# Fitting a minibinder to a Clostridium DUF2577 protein

An exposed strand poses an awkward chemical problem. Its backbone can already hydrogen-bond to water, so a binder must replace those bonds while also suiting the greasy and charged side chains nearby. This site on a DUF2577 domain-containing protein from Clostridium presents just such a mixture.

Target sequence: MNIGDPYVSILQRMQNQGKKYNPPPIEIGTVTSSDPLTIKVGDQPLTKDNILVADFLLSNYKRKISIPSTSATGTAEDKSISNIAIPDAELSFTDGLKKDDMVACLATSNEQTYILLCRVVKL

Starting 65-residue minibinder: SKSLRDRIGEVTYENEKGATVEAIQRDERLTLNLSNARDLTLEEIVRLMAHGVMKLIQALEKADQ

The two are predicted to dock like this:
């Protein structure tokens, strides 16, 4: 034991601080069920009690849109479109995460909760 | 009659890829609910919404007669 050696004490403090500043890696999870939402990261199953989900990954996440009148080309209901506008509407996508989706996950500091950041795909 | 915003109506349209839009006019609010749409490009999403809105307007105008 090197009591009173300042060089050893400094090295130990640097080593301990380095461990505290090394964040956990991003891990890939796989959705095992969509309702109720469950995922698996490695061998660890995770349920709603163990996950936080980015809100835009949830089914029926709502947002407001406004598309002012603008030029467009195409057809709808057998009629030509030369203009499109969608003023002040509420938009939702009903689909959420689906079975077999891959998600990027980040464990929290106590490693009991995972944050689902985004869906990822293999090209 | 009435302004289209004062009316109540609901339609659904499905495109060739199986994506759907449910367009709802109620309480002076337009709601667009898209399903099976996560593989669509932004252009395809806008076009799907346009189909829903046009179909809704036509249905509201027909009901006024």
């Amino acid at each position: 034991m090197n009591i009173g050696d300042p060089y050893v004490s400094i090295l130990q403090r640097m080593q301990n601080q380095g461990k505290k500043y090394n964040p956990p890696p991003i891990e890939i999870g796989t959705v095992t069920s969509s309702d109720p939402l469950t995922i698996k990261v490695g061998d660890q199953p995770l349920t709603k009690d163990n996950i936080l989900v980015a809100d835009f990954l949830l089914s029926n996440y709502k947002r407001k849109i406004s598309i002012p009148s603008t030029s467009a080309t195409g057809t709808a209901e057998d009629k030509s479109i030369s203009n499109i506008a969608i003023p002040d509407a509420e938009l939702s996508f009903t689909d959420g995460l689906k079975k077999d989706d891959m998600v990027a996950c980040l464990a929290t500091s106590n490693e009991q909760t995972y944050i689902l950041l985004c869906r990822v795909v293999k090209l | 009659s009435k302004s289209l915003r004062d009316r109540i109506g609901e339609v659904t349209y499905e495109n060739e890829k199986g994506a759907t839009v449910e367009a709802i006019q109620r309480d002076e609010r337009l709601t667009l609910n898209l399903s099976n749409a996560r593989d669509l490009t932004l252009e395809e999403i806008v076009r799907l919404m346009a189909h829903g809105v046009m179909k809704l307007i036509q249905a509201l105008e027909k009901a006024d007669q």

Every structure and binding effect here is computed, not measured.

The binder lays its third strand along target residues E90 to T94, with its helix covering the neighbouring surface. Each round mutates the running best, initially this starting design.

## Round 1: R38K+I45Y

The binder's loop residue R38 forms a salt bridge with target D101 and rests against target K98 and R119, despite their positive charges. Helix residue I45 touches target F93. Is R38K+I45Y a gain-of-affinity change?

Prediction: No, it greatly reduces affinity.

No reliable bound arrangement emerges. Lysine may miss arginine's contacts, or tyrosine may crowd F93.

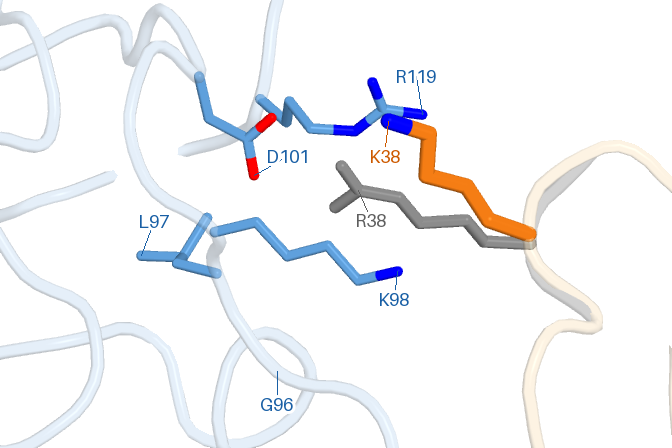
R38K overlaid on the earlier pose, with the old side chain gray, the new one orange and target residues, including K98, D101 and R119, blue. These views use one predicted model apiece and draw its polar contacts as dashes; a bond that most other predictions lack is treated as absent in the text.

## Round 2: R38E

This mutation reverses the charge of the binder residue paired with target D101. What happens to binding when the binder carries R38E?

Prediction: Binding probably deteriorates sharply.

The complex has no dependable pose. Glutamate might seem suited to target K98 and R119, but trading the D101 salt bridge for repulsion likely matters more.

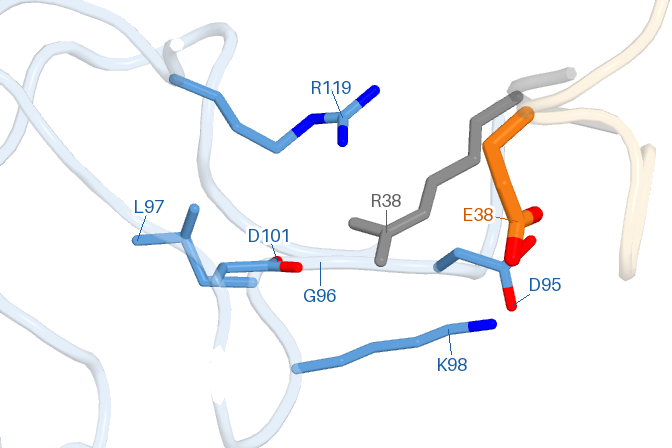
R38E overlaid on the earlier pose, near target K98, D101 and R119.

## Round 3: L32E+R38Y+M49S

Binder strand residue L32 and helix residue M49 both touch target I86. M49 also meets target I65, while R38 pairs with target D101. Does L32E+R38Y+M49S make this a weaker binder?

Prediction: Yes, far weaker.

The binder cannot be placed reliably. Two greasy side chains turn polar and the salt-bridging charge disappears, and any of these changes could be responsible.

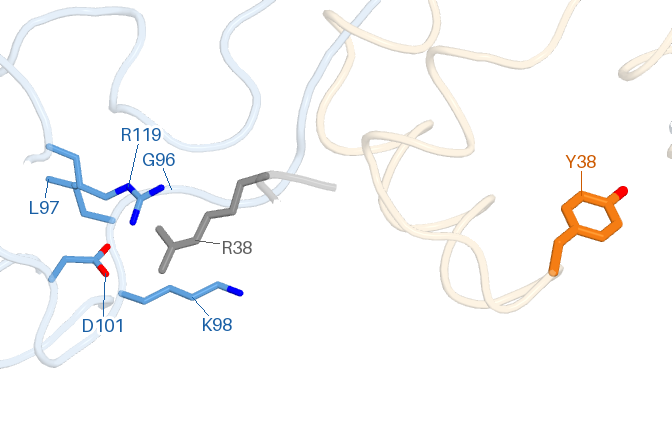
R38Y overlaid on the earlier pose, beside target K98, D101 and R119.

## Round 4: L34W+S35L

On the binder's strand, L34 nestles against target L91 and F93, its backbone bonding to S92 and T94. Binder S35 also hydrogen-bonds to T94. What's the verdict on L34W+S35L?

Prediction: Unfavourable, with much weaker binding.

No convincing complex forms. Tryptophan may be too bulky here, and leucine lacks serine's hydrogen-bonding hydroxyl.

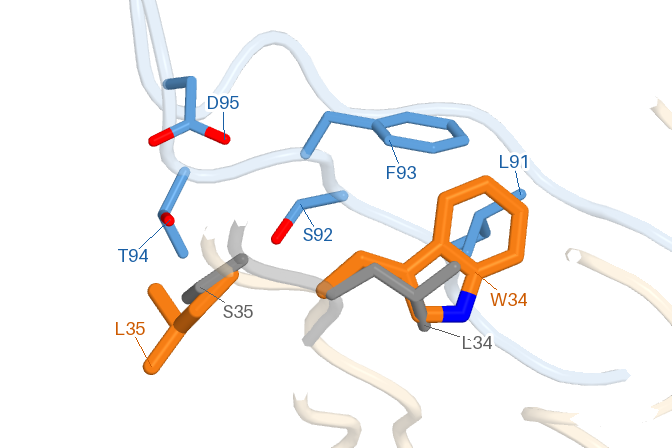
L34W+S35L overlaid on the earlier pose, along target L91 to D95.

## Round 5: S35N+N36R+M54W

Binder S35 bonds to target T94, loop residue N36 makes a backbone hydrogen bond to target D95, and helix residue M54 touches target A76. Does S35N+N36R+M54W bind more tightly or more loosely than the running best?

Prediction: More loosely.

Both hydrogen bonds survive, W54 spreads over target A76, E77 and K79, and binder D39 gains a salt bridge with target R119. These contacts do not explain the setback.

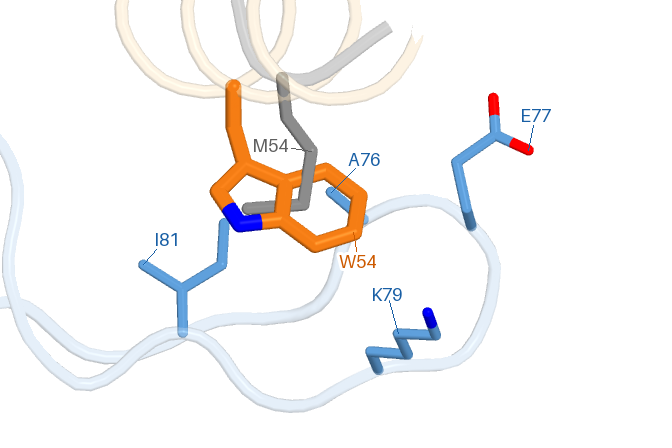
M54W beside target A76, E77, K79 and I81.

## Round 6: K17M+R29K+R47Q

The binder's K17, in a loop, and R29, on the third strand, make no lasting target contact. Helix residue R47 grazes target T73 and G74. Is K17M+R29K+R47Q a gain-of-affinity change?

Prediction: Yes, affinity improves.

K29 brushes target E90, while M17 and Q47 have no steady partner, leaving the gain unexplained. All three mutations enter the running best.

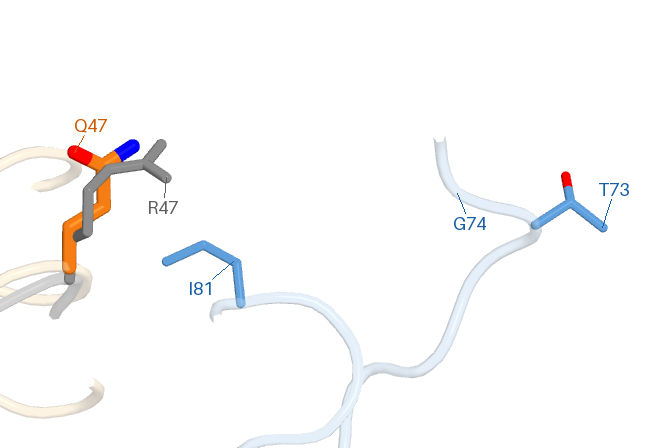
R47Q near target T73, G74 and I81.

## Round 7: H51D+E61D

Binder H51 touches target T75 and A76 in the starting design, but neither it nor fellow helix residue E61 holds a contact in the running best. What happens to binding with H51D+E61D?

Prediction: Binding probably improves.

D51 grazes target A72, while D61 meets target A76 and E77 and bonds to E77's backbone. Binder Q47 now bonds to the backbone of target S71, and binder M54 reaches target A72 and T73, though binder R38 loses a bond to the backbone of target G96. The helix may be seated better. Both mutations carry forward.

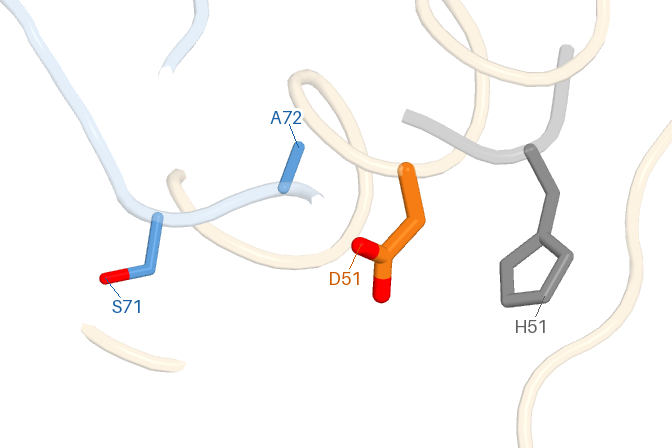
H51D near target S71 and A72.

## Round 8: S1N+N33S+L34Q

The binder's terminal S1 hydrogen-bonds to target E77, and strand residue N33 to target S92. L34 lies against target L91 and F93. Does S1N+N33S+L34Q weaken the binder?

Prediction: Yes, greatly.

Its placement becomes uncertain. Putting polar glutamine against a greasy patch is a plausible cause, although the other mutations may contribute.

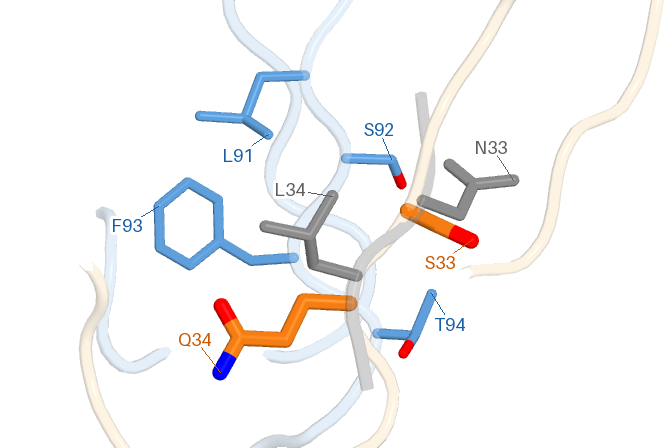
N33S+L34Q along target L91 to T94.

## Round 9: T31S+L34K+V46A

On the binder's strand, T31 skims target E90 and L34 covers target L91 and F93. Helix residue V46 meets target I67 and T70. What's the verdict on T31S+L34K+V46A?

Prediction: Strongly unfavourable, with weaker binding.

No trustworthy pose appears. Burying lysine's charge is likely costly, and alanine may leave a gap beneath the helix.

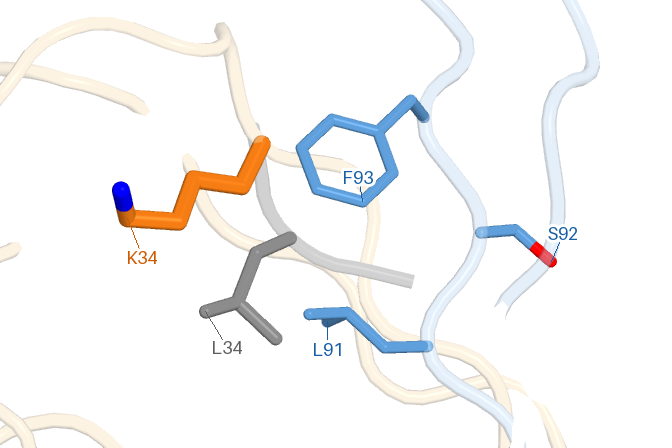
L34K beside target L91, S92 and F93.

## Round 10: Q25L+M49I+D61E

Binder Q25, on the second strand, has no steady partner. On the helix, M49 touches target I65 and L91, and D61 touches target A76 and E77. Does Q25L+M49I+D61E bind more tightly or more loosely than the running best?

Prediction: Neither; it binds about as well.

L25 makes no lasting contact, I49 meets target I67 instead, and E61 keeps the same partners. Binder R38 regains its bond to target G96. Position 49 seems to accept another greasy residue, but the running best stays.

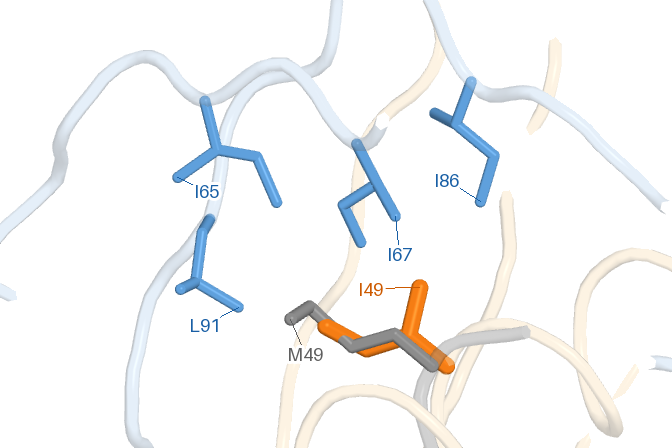
M49I among target I65, I67, I86 and L91.

## Round 11: E28G

Binder E28 sits in a loop without a lasting target contact. Is E28G a gain-of-affinity mutation?

Prediction: No, affinity is essentially unchanged.

Glycine has no steady partner either, suggesting that this side chain contributes little. The mutation is not kept.

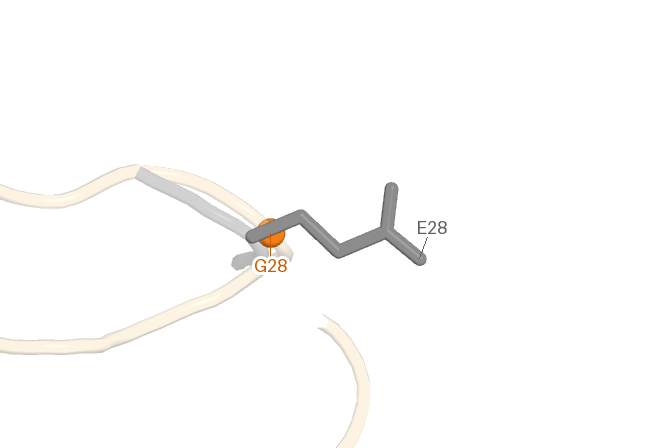
E28G, with no target residue close enough to draw.

## Round 12: D61E

Binder D61 rests against target A76 and E77 and bonds to E77's backbone. What happens to binding when D61E alone restores the original glutamate?

Prediction: Binding probably stays level.

Glutamate makes the same contacts. Either acid appears to serve, hinting that H51D matters more in round 7. The running best retains D61.

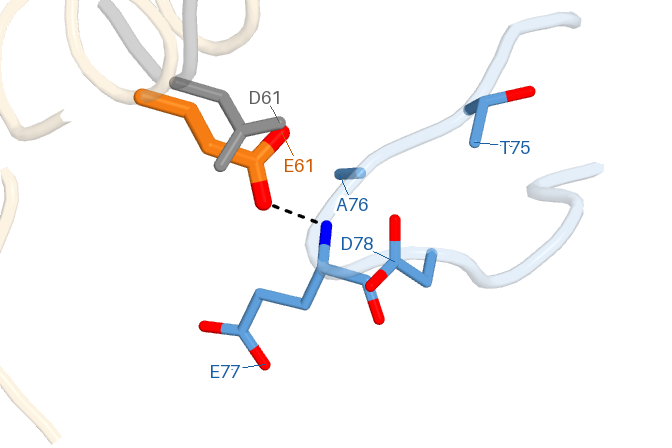
D61E beside target T75 to D78.

## Round 13: K55E

The binder's helix residue K55 touches target E77 in the starting design but has no steady contact now. Does K55E make this a weaker binder?

Prediction: No, a stronger one.

E55 also lacks a partner. Binder Q58 gains contact with target G74, while binder D61 stops packing against target E77. The charge reversal may act indirectly by adjusting the helix. K55E joins the running best.

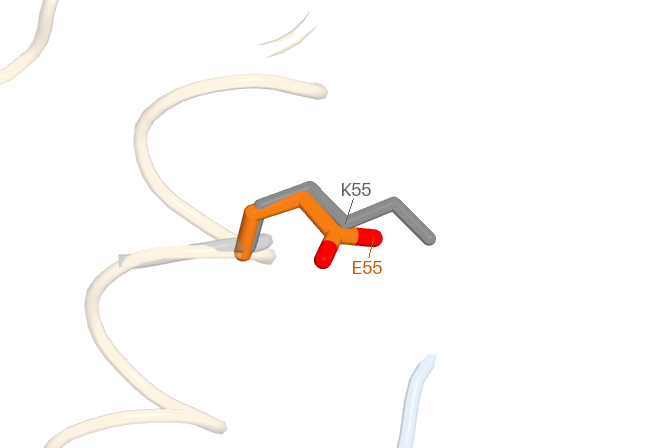
K55E, with no target residue near enough to show.

## Round 14: S1K

In this running best, the binder's terminal S1 has no lasting target contact. What's the verdict on S1K?

Prediction: Neutral, with binding about the same.

K1 forms a salt bridge with target E77, and binder K29 gains one with target E90. Such pairs may barely repay the water they displace. S1K is not kept.

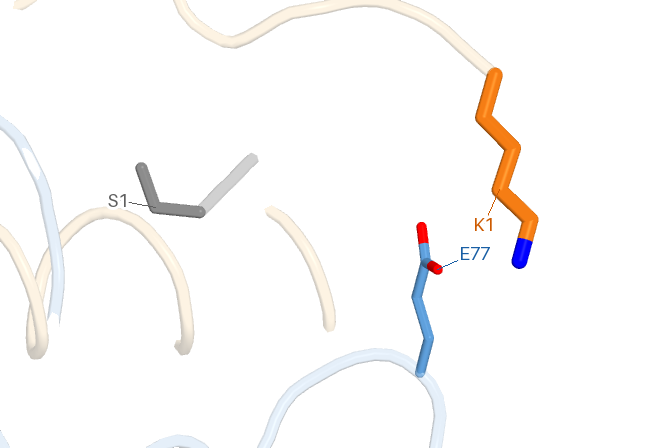
S1K beside target E77, with the old binder overlaid on the new pose.

## Round 15: R38Q+A50G

Binder R38 pairs with target D101, bonds to the backbone of target G96 and leans on K98 and R119. Helix residue A50 fits against target T70 and I84. Does R38Q+A50G bind more tightly or more loosely than the running best?

Prediction: Far more loosely.

Q38 only brushes target D95 and R119, and G50 merely skims target T70, A72, I84 and I86. Losing the salt bridge probably hurts, and glycine may also loosen the helix.

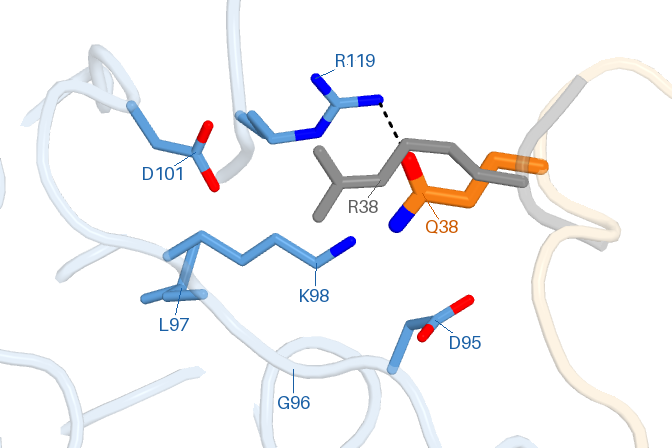
R38Q near target D95, K98, D101 and R119.

## Round 16: S1A+K2V+L32D

Binder S1 has no steady partner, but its neighbour K2 forms a salt bridge with target E77. Strand residue L32 now touches target A89 and pairs backbones with E90 and S92. Is S1A+K2V+L32D a gain-of-affinity change?

Prediction: No, affinity falls steeply.

No reliable complex emerges. Aspartate suits neither strands nor greasy contacts, and the lost salt bridge may add to the cost.

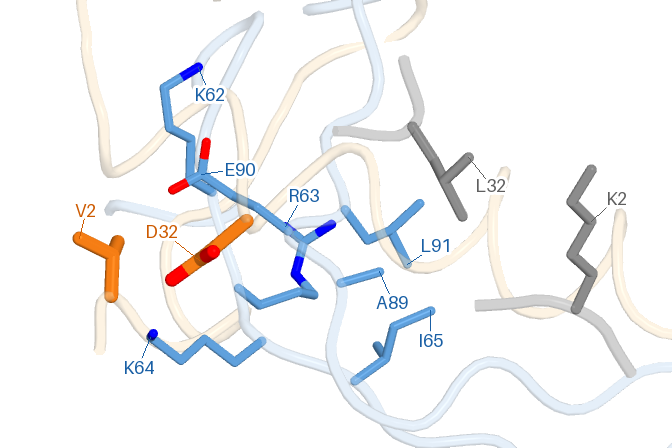
K2V+L32D overlaid on the earlier pose, with target K62 to I65 and A89 to L91.

## The best design

The overall best comes from round 13 and carries K17M+R29K+R47Q+H51D+K55E+E61D. It is predicted to bind far better than the starting design, with a confidently modelled interface.

Final sequence: SKSLRDRIGEVTYENEMGATVEAIQRDEKLTLNLSNARDLTLEEIVQLMADGVMELIQALDKADQ

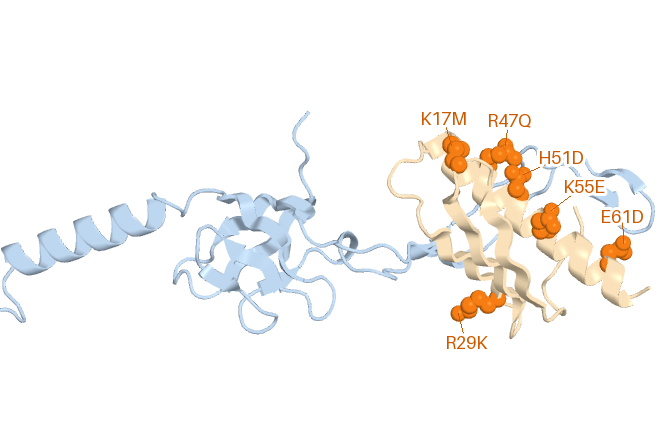
The final complex, with the target pale blue, the binder pale orange and the mutated side chains as orange spheres.

## What this target wants

The predictions favour a binder strand whose backbone pairs with target E90, S92 and T94. Leucines at binder positions 30, 32 and 34 cover target A89, L91 and F93, while polar N33 and S35 supply hydrogen bonds. In the following loop they favour arginine at 38, paired with target D101. Every variant replacing it is predicted to bind far worse, although only R38E isolates that position.

On the modelled binder helix, nonpolar I45, M49, A50, V53 and M54 cover target residues including F93, I65, I67, I84 and I81. Binder Q47, Q58 and D61 bond to the target's backbone. The predictions favour glutamate at 55, probably aspartate at 51, and either acid at 61.

They argue against acids at binder position 32 and bulky, polar or charged replacements at 34, though that evidence comes from combined mutations. They also caution against collecting contacts for their own sake, since extra salt bridges at the edges bring no predicted gain.